Designing a nanobody against an Ekhidna sensory transduction regulator

The target is a sensory transduction regulator from Ekhidna: MNYRKFSQNFAKEIGGEFREYDDTQSVIIVPLKDGRFQTVTGHIVEHSGYKREVVHLKSKVCKLTYDIPYLDCLEASKEYPYTKFIVEDGFLKVEAINFLVNLKDKMVKEMILEIAQHADDWELKITGKDIH

The starting nanobody, numbered sequentially along its chain, is: QWQLVESGGGLVQAGGSLRLSCTASGFDFDDAFFGWYRQTAGNEREWVAFIATEGRTKYADSVKGRFTISRDNAKNTVYLQMNSLKPEDTAVYYCAALEYRTGEKSWGQGTPVTVSS

Predicted complex (target, then binder):
Amino acid sequence: MNYRKFSQNFAKEIGGEFREYDDTQSVIIVPLKDGRFQTVTGHIVEHSGYKREVVHLKSKVCKLTYDIPYLDCLEASKEYPYTKFIVEDGFLKVEAINFLVNLKDKMVKEMILEIAQHADDWELKITGKDIH
Amino acid sequence: QWQLVESGGGLVQAGGSLRLSCTASGFDFDDAFFGWYRQTAGNEREWVAFIATEGRTKYADSVKGRFTISRDNAKNTVYLQMNSLKPEDTAVYYCAALEYRTGEKSWGQGTPVTVSS
């Protein structure tokens, strides 16, 4: 699939927004319930072990300066078909990865929506005092 | 760190108009998605409108046709033009921003609007 063209079209389909920063990095703004929004960053890189292109879908949850319930995160991950938690660059994030050649449109749509929803849900759960 | 400052709130009679402003600083305004929200005492915050970097807008059904969101990138400012105001539009209005590249979210401190009947 052409991930860039797919992402641009999908953002329009869901009433979101799309922005590209270079040939390998793009962002989708995903609209959620109650007027909430979440970014999903897409990054295409070659996996060093398999020597194949992968798409890394990531979304920021919160800074690691918060008290993170890591055990709860791990337990919740058992129910997520695509999503896993990571720590990266001082942030708790959620990520989904797949080989670019294996991606189908329906799968990528599900991955983007799942990641956006879980990132927003866990941000609210962990940091909820800053919204109100 | 981002800063969002709302202004333009006040008291207005039903049927009147008011224009809210949200001035942003400390981030790339052109790489940001903006929204207006409102909240009454004891209630959850309600989404009102958003405007994307490409200029696309969307409105809540309760304000569609009466409110207009716009942005002036040269002034780093987002506006909410509120026409045909009703008493139920009385709330504290908040500006919010989401930066694309960083995913950072920010809120203003709010500006109160009172619509008298």

Every structure and outcome here is a computer prediction, with nothing measured in a lab.

The first step makes the replacement R101->Q in the binder's CDR3, and the variant scores below the starting design. Arginine lies against target Y21 and hydrogen bonds to it through the binder's backbone. Glutamine keeps the packing but loses the bond, which suggests that this side chain influences how the loop's backbone sits. The start remains the running best.

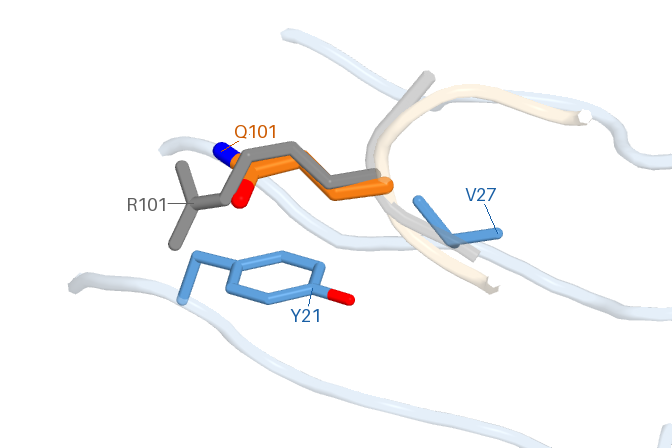
R101->Q beside target Y21 and V27, with the old side chain gray, the new one orange and target residues blue. Each close-up shows one of several predicted models, with close polar atoms joined by dashes; the discussion ignores those that don't recur across predictions.

Next door, Y100->F ranks about level with the running best and is not kept. Tyrosine covers target E17, R19, V27 and I29. Phenylalanine reaches all but V27, while binder A52 loses touch with target E17. The ring appears to matter more than its hydroxyl at this stage.

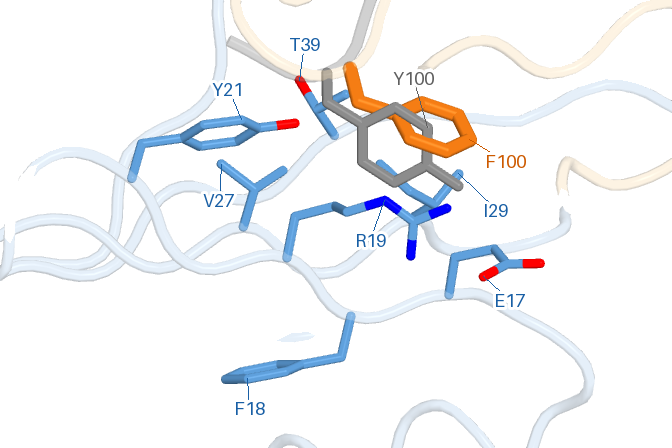
Y100->F with target E17, R19, V27 and I29.

In CDR2, E54->K is predicted to bind worse. The glutamate sits near target E17, another negative charge, so lysine might be expected to turn repulsion into attraction. However, the variant cannot be placed reliably on the target, leaving no trustworthy contacts to explain the drop.

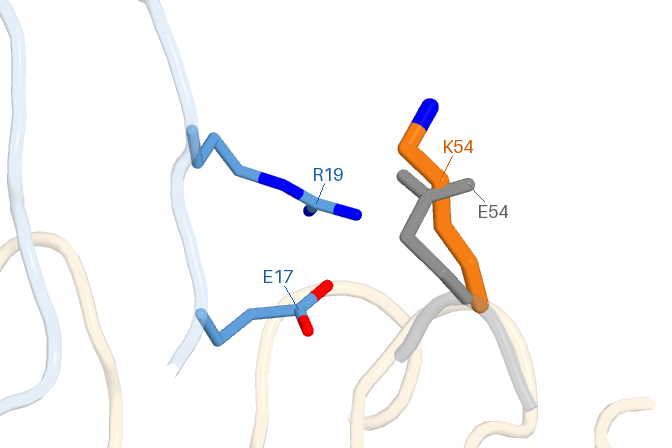
E54->K laid onto the earlier design's pose, near target E17 and R19.

With E104->D in CDR3, the design comes out ahead in the prediction. Glutamate only grazes target K60, whereas aspartate forms a salt bridge with it. The charge is the same, so the shorter side chain probably positions it better. Binder Y37 and T53 lose their packing against target G35 and R19, respectively, but the cost seems tolerable. D104 is carried forward.

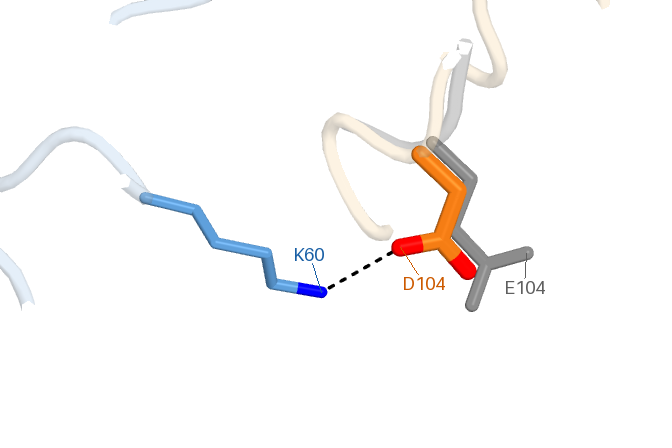
E104->D next to target K60.

The next step pairs F33->L + T53->R, in CDR1 and CDR2, and ranks higher than the running best. Phenylalanine touches target E17, I29 and F37, of which leucine keeps only F37. Threonine hardly reaches target R19, while arginine lies against it despite their shared positive charge, as the flat ends of two arginines sometimes can. Binder D30 and Y100 lose contacts with R19, and binder L98 with target T39. These changes do not clearly explain the gain, and neither replacement can be credited alone. Both join the running best.

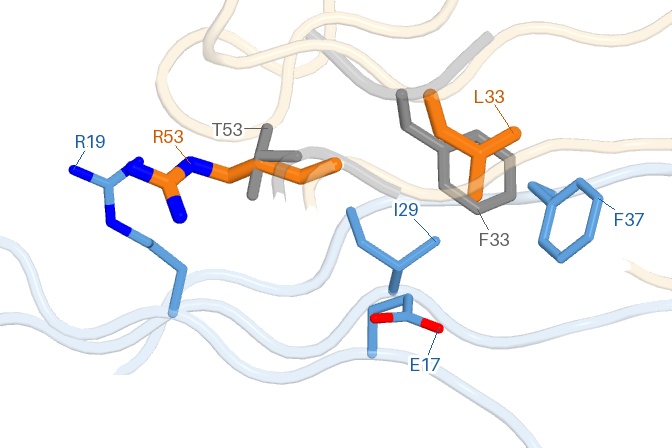
F33->L + T53->R with target E17, R19, I29 and F37.

E54->N in CDR2 leaves the prediction essentially unchanged. The glutamate now has no consistent partner, and asparagine merely brushes target E17, so the position seems to contribute little in this design. Contacts elsewhere shift both ways: binder Y100 regains target R19, for example, while binder R56 loses its bond to the backbone of target G16. E54 stays.

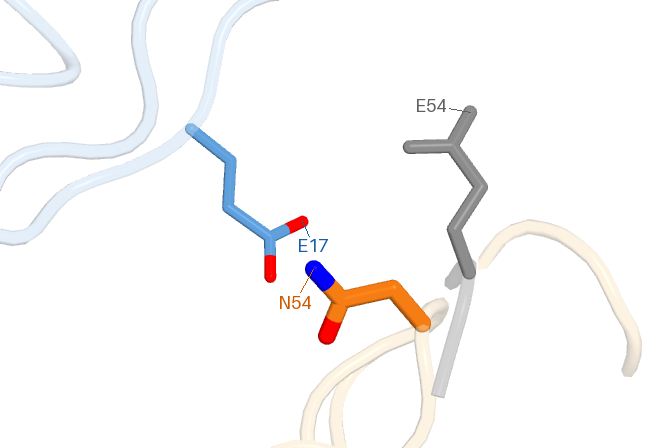
E54->N beside target E17.

Y100->I in CDR3 scores below the running best. Tyrosine rests on target E17 and I29, while isoleucine gives up E17 and touches R19, Y21, V27 and I29. Packing by binder L33 and L98 rearranges too. Since phenylalanine is tolerated earlier, a flat aromatic ring probably suits this surface better than a branched side chain, even one with more neighbors.

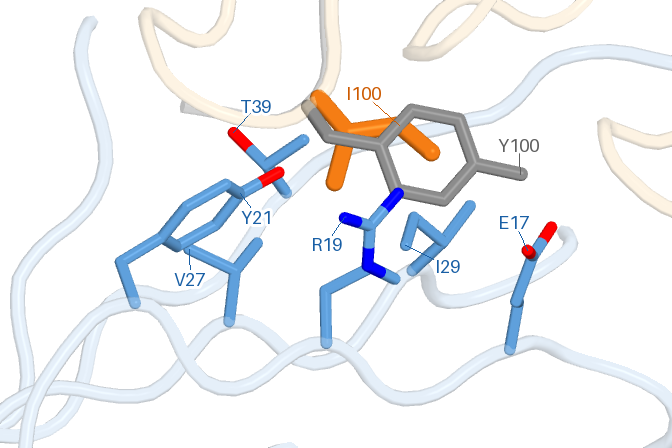
Y100->I among target E17, R19, Y21, V27 and I29.

Also in CDR3, L98->F comes out far behind in the prediction. Leucine nestles against target I29 and F37, hydrophobic residues on the target's strands, but phenylalanine finds no lasting contact. The larger, stiffer ring probably does not fit that space. New packing elsewhere, including binder R45 against target I131, does not compensate.

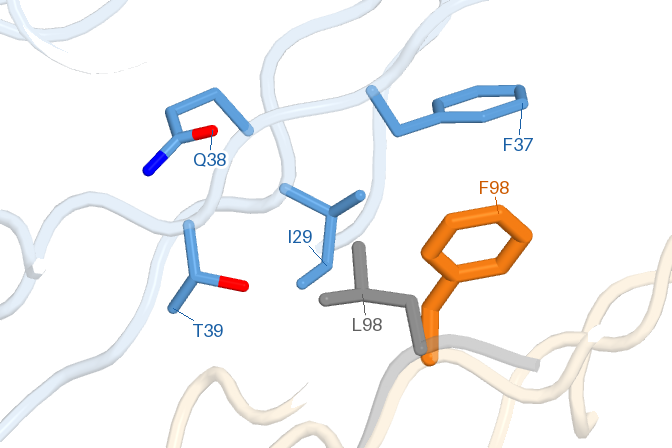
L98->F with target I29, F37, Q38 and T39.

The combination L33->F + R53->K is predicted to bind much worse. The restored CDR1 phenylalanine adds target E17 and I29 to the contact with F37, and in CDR2 lysine lies against target R19 as arginine does, with the same closeness of positive charges. The contacts do not account for so large a fall. Lysine may tolerate that neighbor less well than arginine, but this step cannot separate the two replacements.

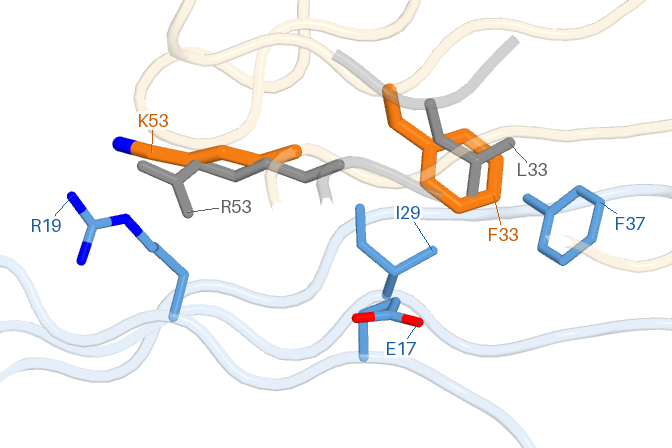
L33->F + R53->K near target E17, R19, I29 and F37.

After K105->L in CDR3, the design ranks far lower. Although close to positively charged target R36, the lysine forms salt bridges with the target's helical D120 and E123, hydrogen bonds to Q38 and the backbone of F37, and touches H132. Leucine offers only packing against target I131. Losing this polar network is the likely cause, since a hydrocarbon side chain can supply neither the charge nor the hydrogen bonds.

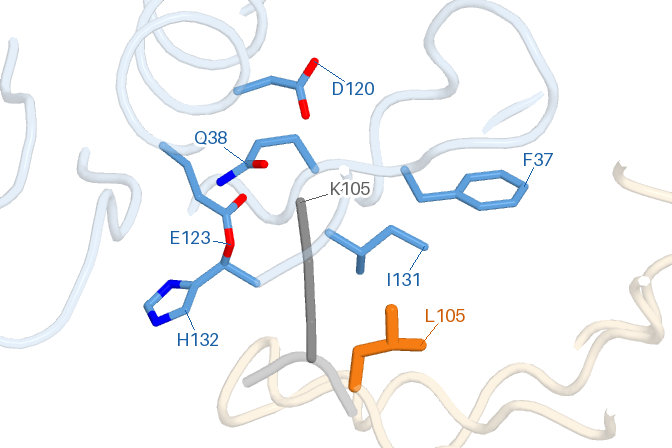
K105->L with target F37, Q38, D120, E123, I131 and H132.

R101->K in CDR3 scores about the same as the running best and is not adopted. Lysine preserves both the packing against target Y21 and the backbone hydrogen bond to it. Set beside the glutamine result, this suggests that a long, positive side chain of either kind supports the local arrangement.

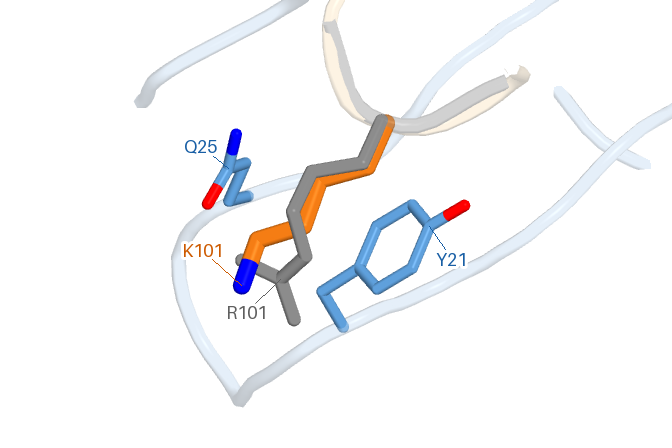
R101->K beside target Y21 and Q25.

Changing adjacent CDR3 residues, Y100->V + R101->P, puts the design far behind in the prediction. Valine leaves target E17, keeps I29 and picks up R19 and Y21. Proline still touches Y21, but the backbone hydrogen bond now goes to target Q25. Farther away, binder D31 loses its salt bridge to target R19, and binder Y37 its bond to the backbone of target G35. Removing the aromatic ring, constraining the loop with proline, or both could be responsible.

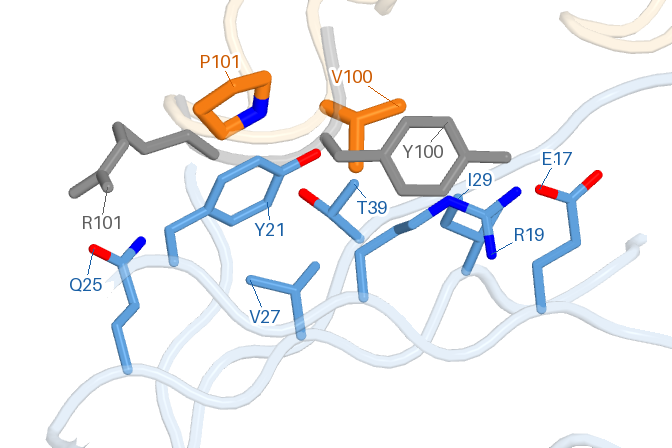
Y100->V + R101->P with target E17, R19, Y21, Q25 and I29.

L33->E + T102->V, in CDR1 and CDR3, scores far below the running best. Beforehand, leucine contacts target F37 and the threonine's backbone bonds to target K60. Afterward, the binder's placement is too uncertain to read contacts from. A charge beside a hydrophobic patch is plausibly costly, though the valine may also disturb its loop.

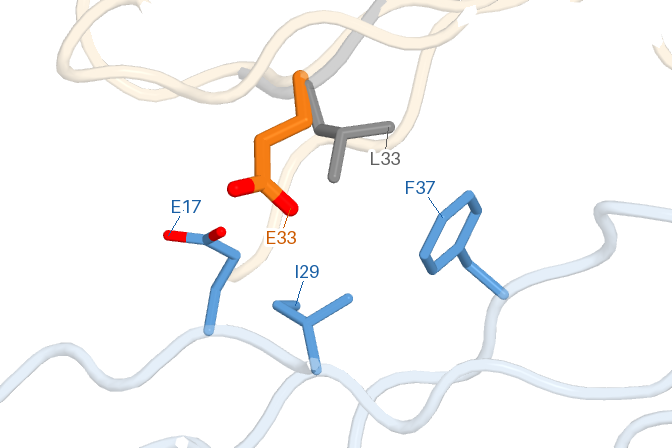
L33->E laid onto the earlier design's pose, near target E17, I29 and F37.

With D31->R in CDR1, the nanobody is predicted to bind much worse. Aspartate makes a salt bridge with target R19 and both touches and hydrogen bonds to target Y21. The variant has no dependable modelled position, but reversing the charge would presumably replace attraction to R19 with repulsion.

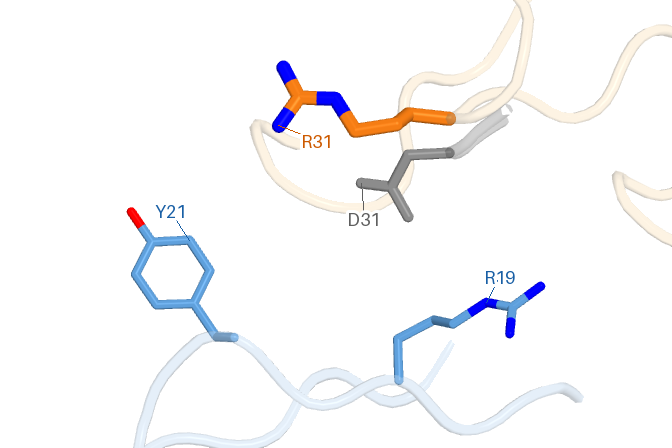
D31->R with target R19 and Y21.

R56->L in CDR2 ranks lower than the running best. Arginine hydrogen bonds to the backbone of target G15 and G16 and forms a salt bridge with E17, whereas leucine only skims G15. This glycine loop offers mainly backbone, so it probably favors a partner that can donate hydrogen bonds.

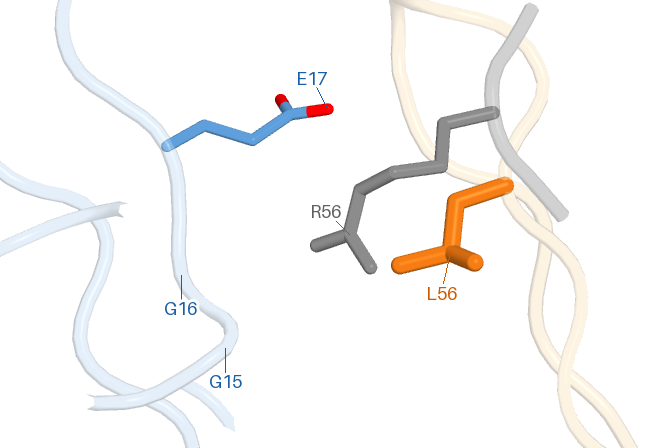
R56->L beside target G15, G16 and E17.

The CDR3 replacement G103->Q comes out far behind in the prediction. Glycine scarcely meets target T39. Glutamine hydrogen bonds to T39 and the backbone of target K60, and lies against both as well as T41. These added contacts do not explain the result. The loop may need a backbone shape that glycine adopts most easily, a reminder that more contacts need not make a better design.

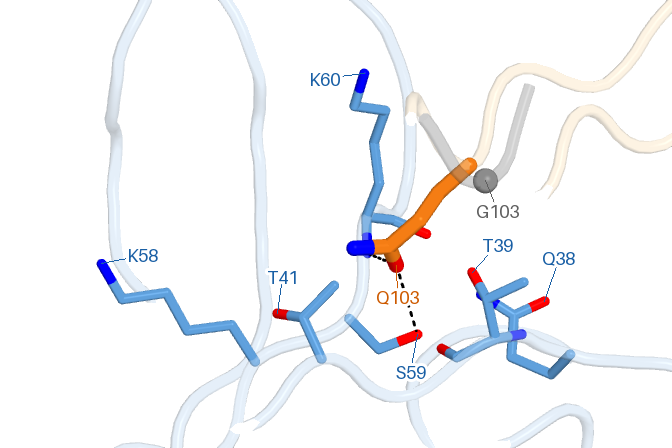
G103->Q with target T39, T41 and K60.

A52->Y in CDR2 scores above the running best. Alanine touches only target E17. Tyrosine spreads across target G16, E17 and F37 and hydrogen bonds to the backbone of G15. Binder R53 and E54 also gain backbone hydrogen bonds to E17, although binder R56 loses its salt bridge there. The ring seems to fill available space and help seat CDR2 against the target's strand. Y52 is carried forward.

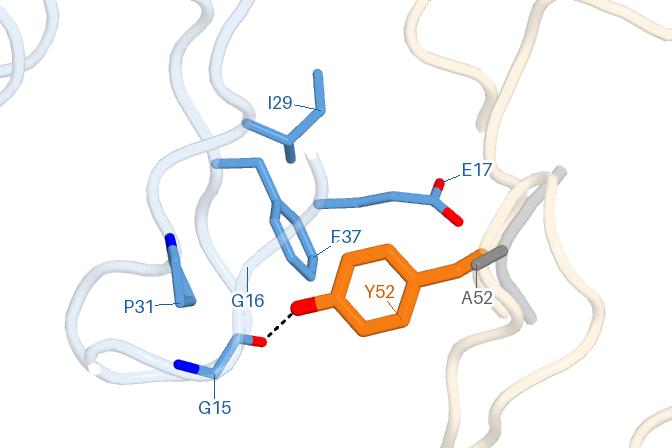
A52->Y among target G15, G16, E17 and F37.

E54->N is then tried alongside Y52, and it ranks about level with the running best. Both residues touch target E17 and bond to it through their backbone. Asparagine also removes the repulsion and adds a hydrogen bond, yet brings no clear benefit, so the shared backbone contact may be what counts. E54 is retained.

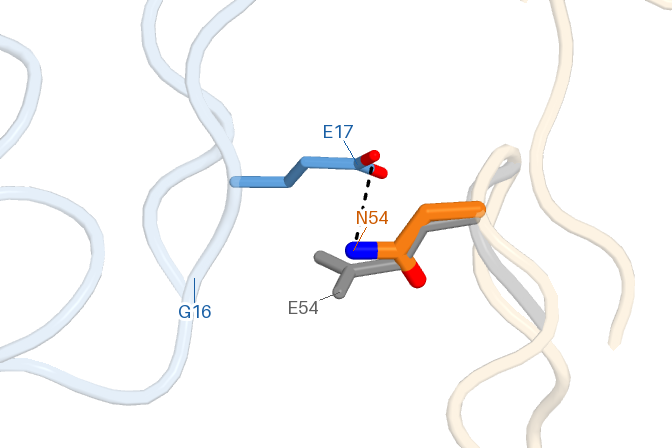
E54->N with target G16 and E17.

The best design overall carries F33->L + A52->Y + T53->R + E104->D. It ranks far higher than the start, and its interface is predicted with confidence.

Its sequence is: QWQLVESGGGLVQAGGSLRLSCTASGFDFDDALFGWYRQTAGNEREWVAFIYREGRTKYADSVKGRFTISRDNAKNTVYLQMNSLKPEDTAVYYCAALEYRTGDKSWGQGTPVTVSS

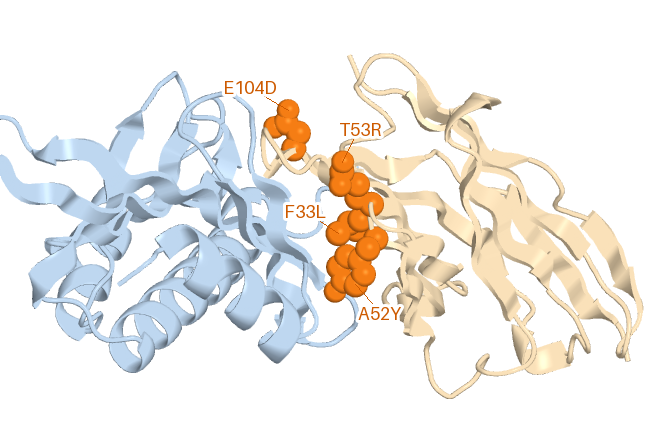
The whole final complex, with the target pale blue, the binder pale orange and side chains that differ from the start as orange spheres.

Against this target, the predictions favor well-fitted hydrophobic packing surrounded by specific polar contacts. Binder L33, F50, Y52 and L98 gather around target F37, while Y100 covers target E17, R19 and I29. Position 98 favors leucine over phenylalanine, position 100 an aromatic ring, and position 52 a tyrosine that can both pack and reach the target's backbone. L33 and R53 are supported only as a pair.

Around that patch, the favored binder has aspartate at 31 for target R19, aspartate at 104 for target K60, lysine at 105 for target D120 and E123, and arginine at 56 for the backbone of target G15 and G16. Binder position 101 accepts arginine or lysine beside target Y21, and position 54 accepts glutamate or asparagine.

The predictions argue against reversing the binder's charges at 31 or 54, putting leucine at 56 or 105, and exchanging glycine 103 for a residue as large as glutamine. Glutamate at 33, lysine at 53, proline at 101 and valine at 100 or 102 also call for caution, though each is tested only together with another replacement.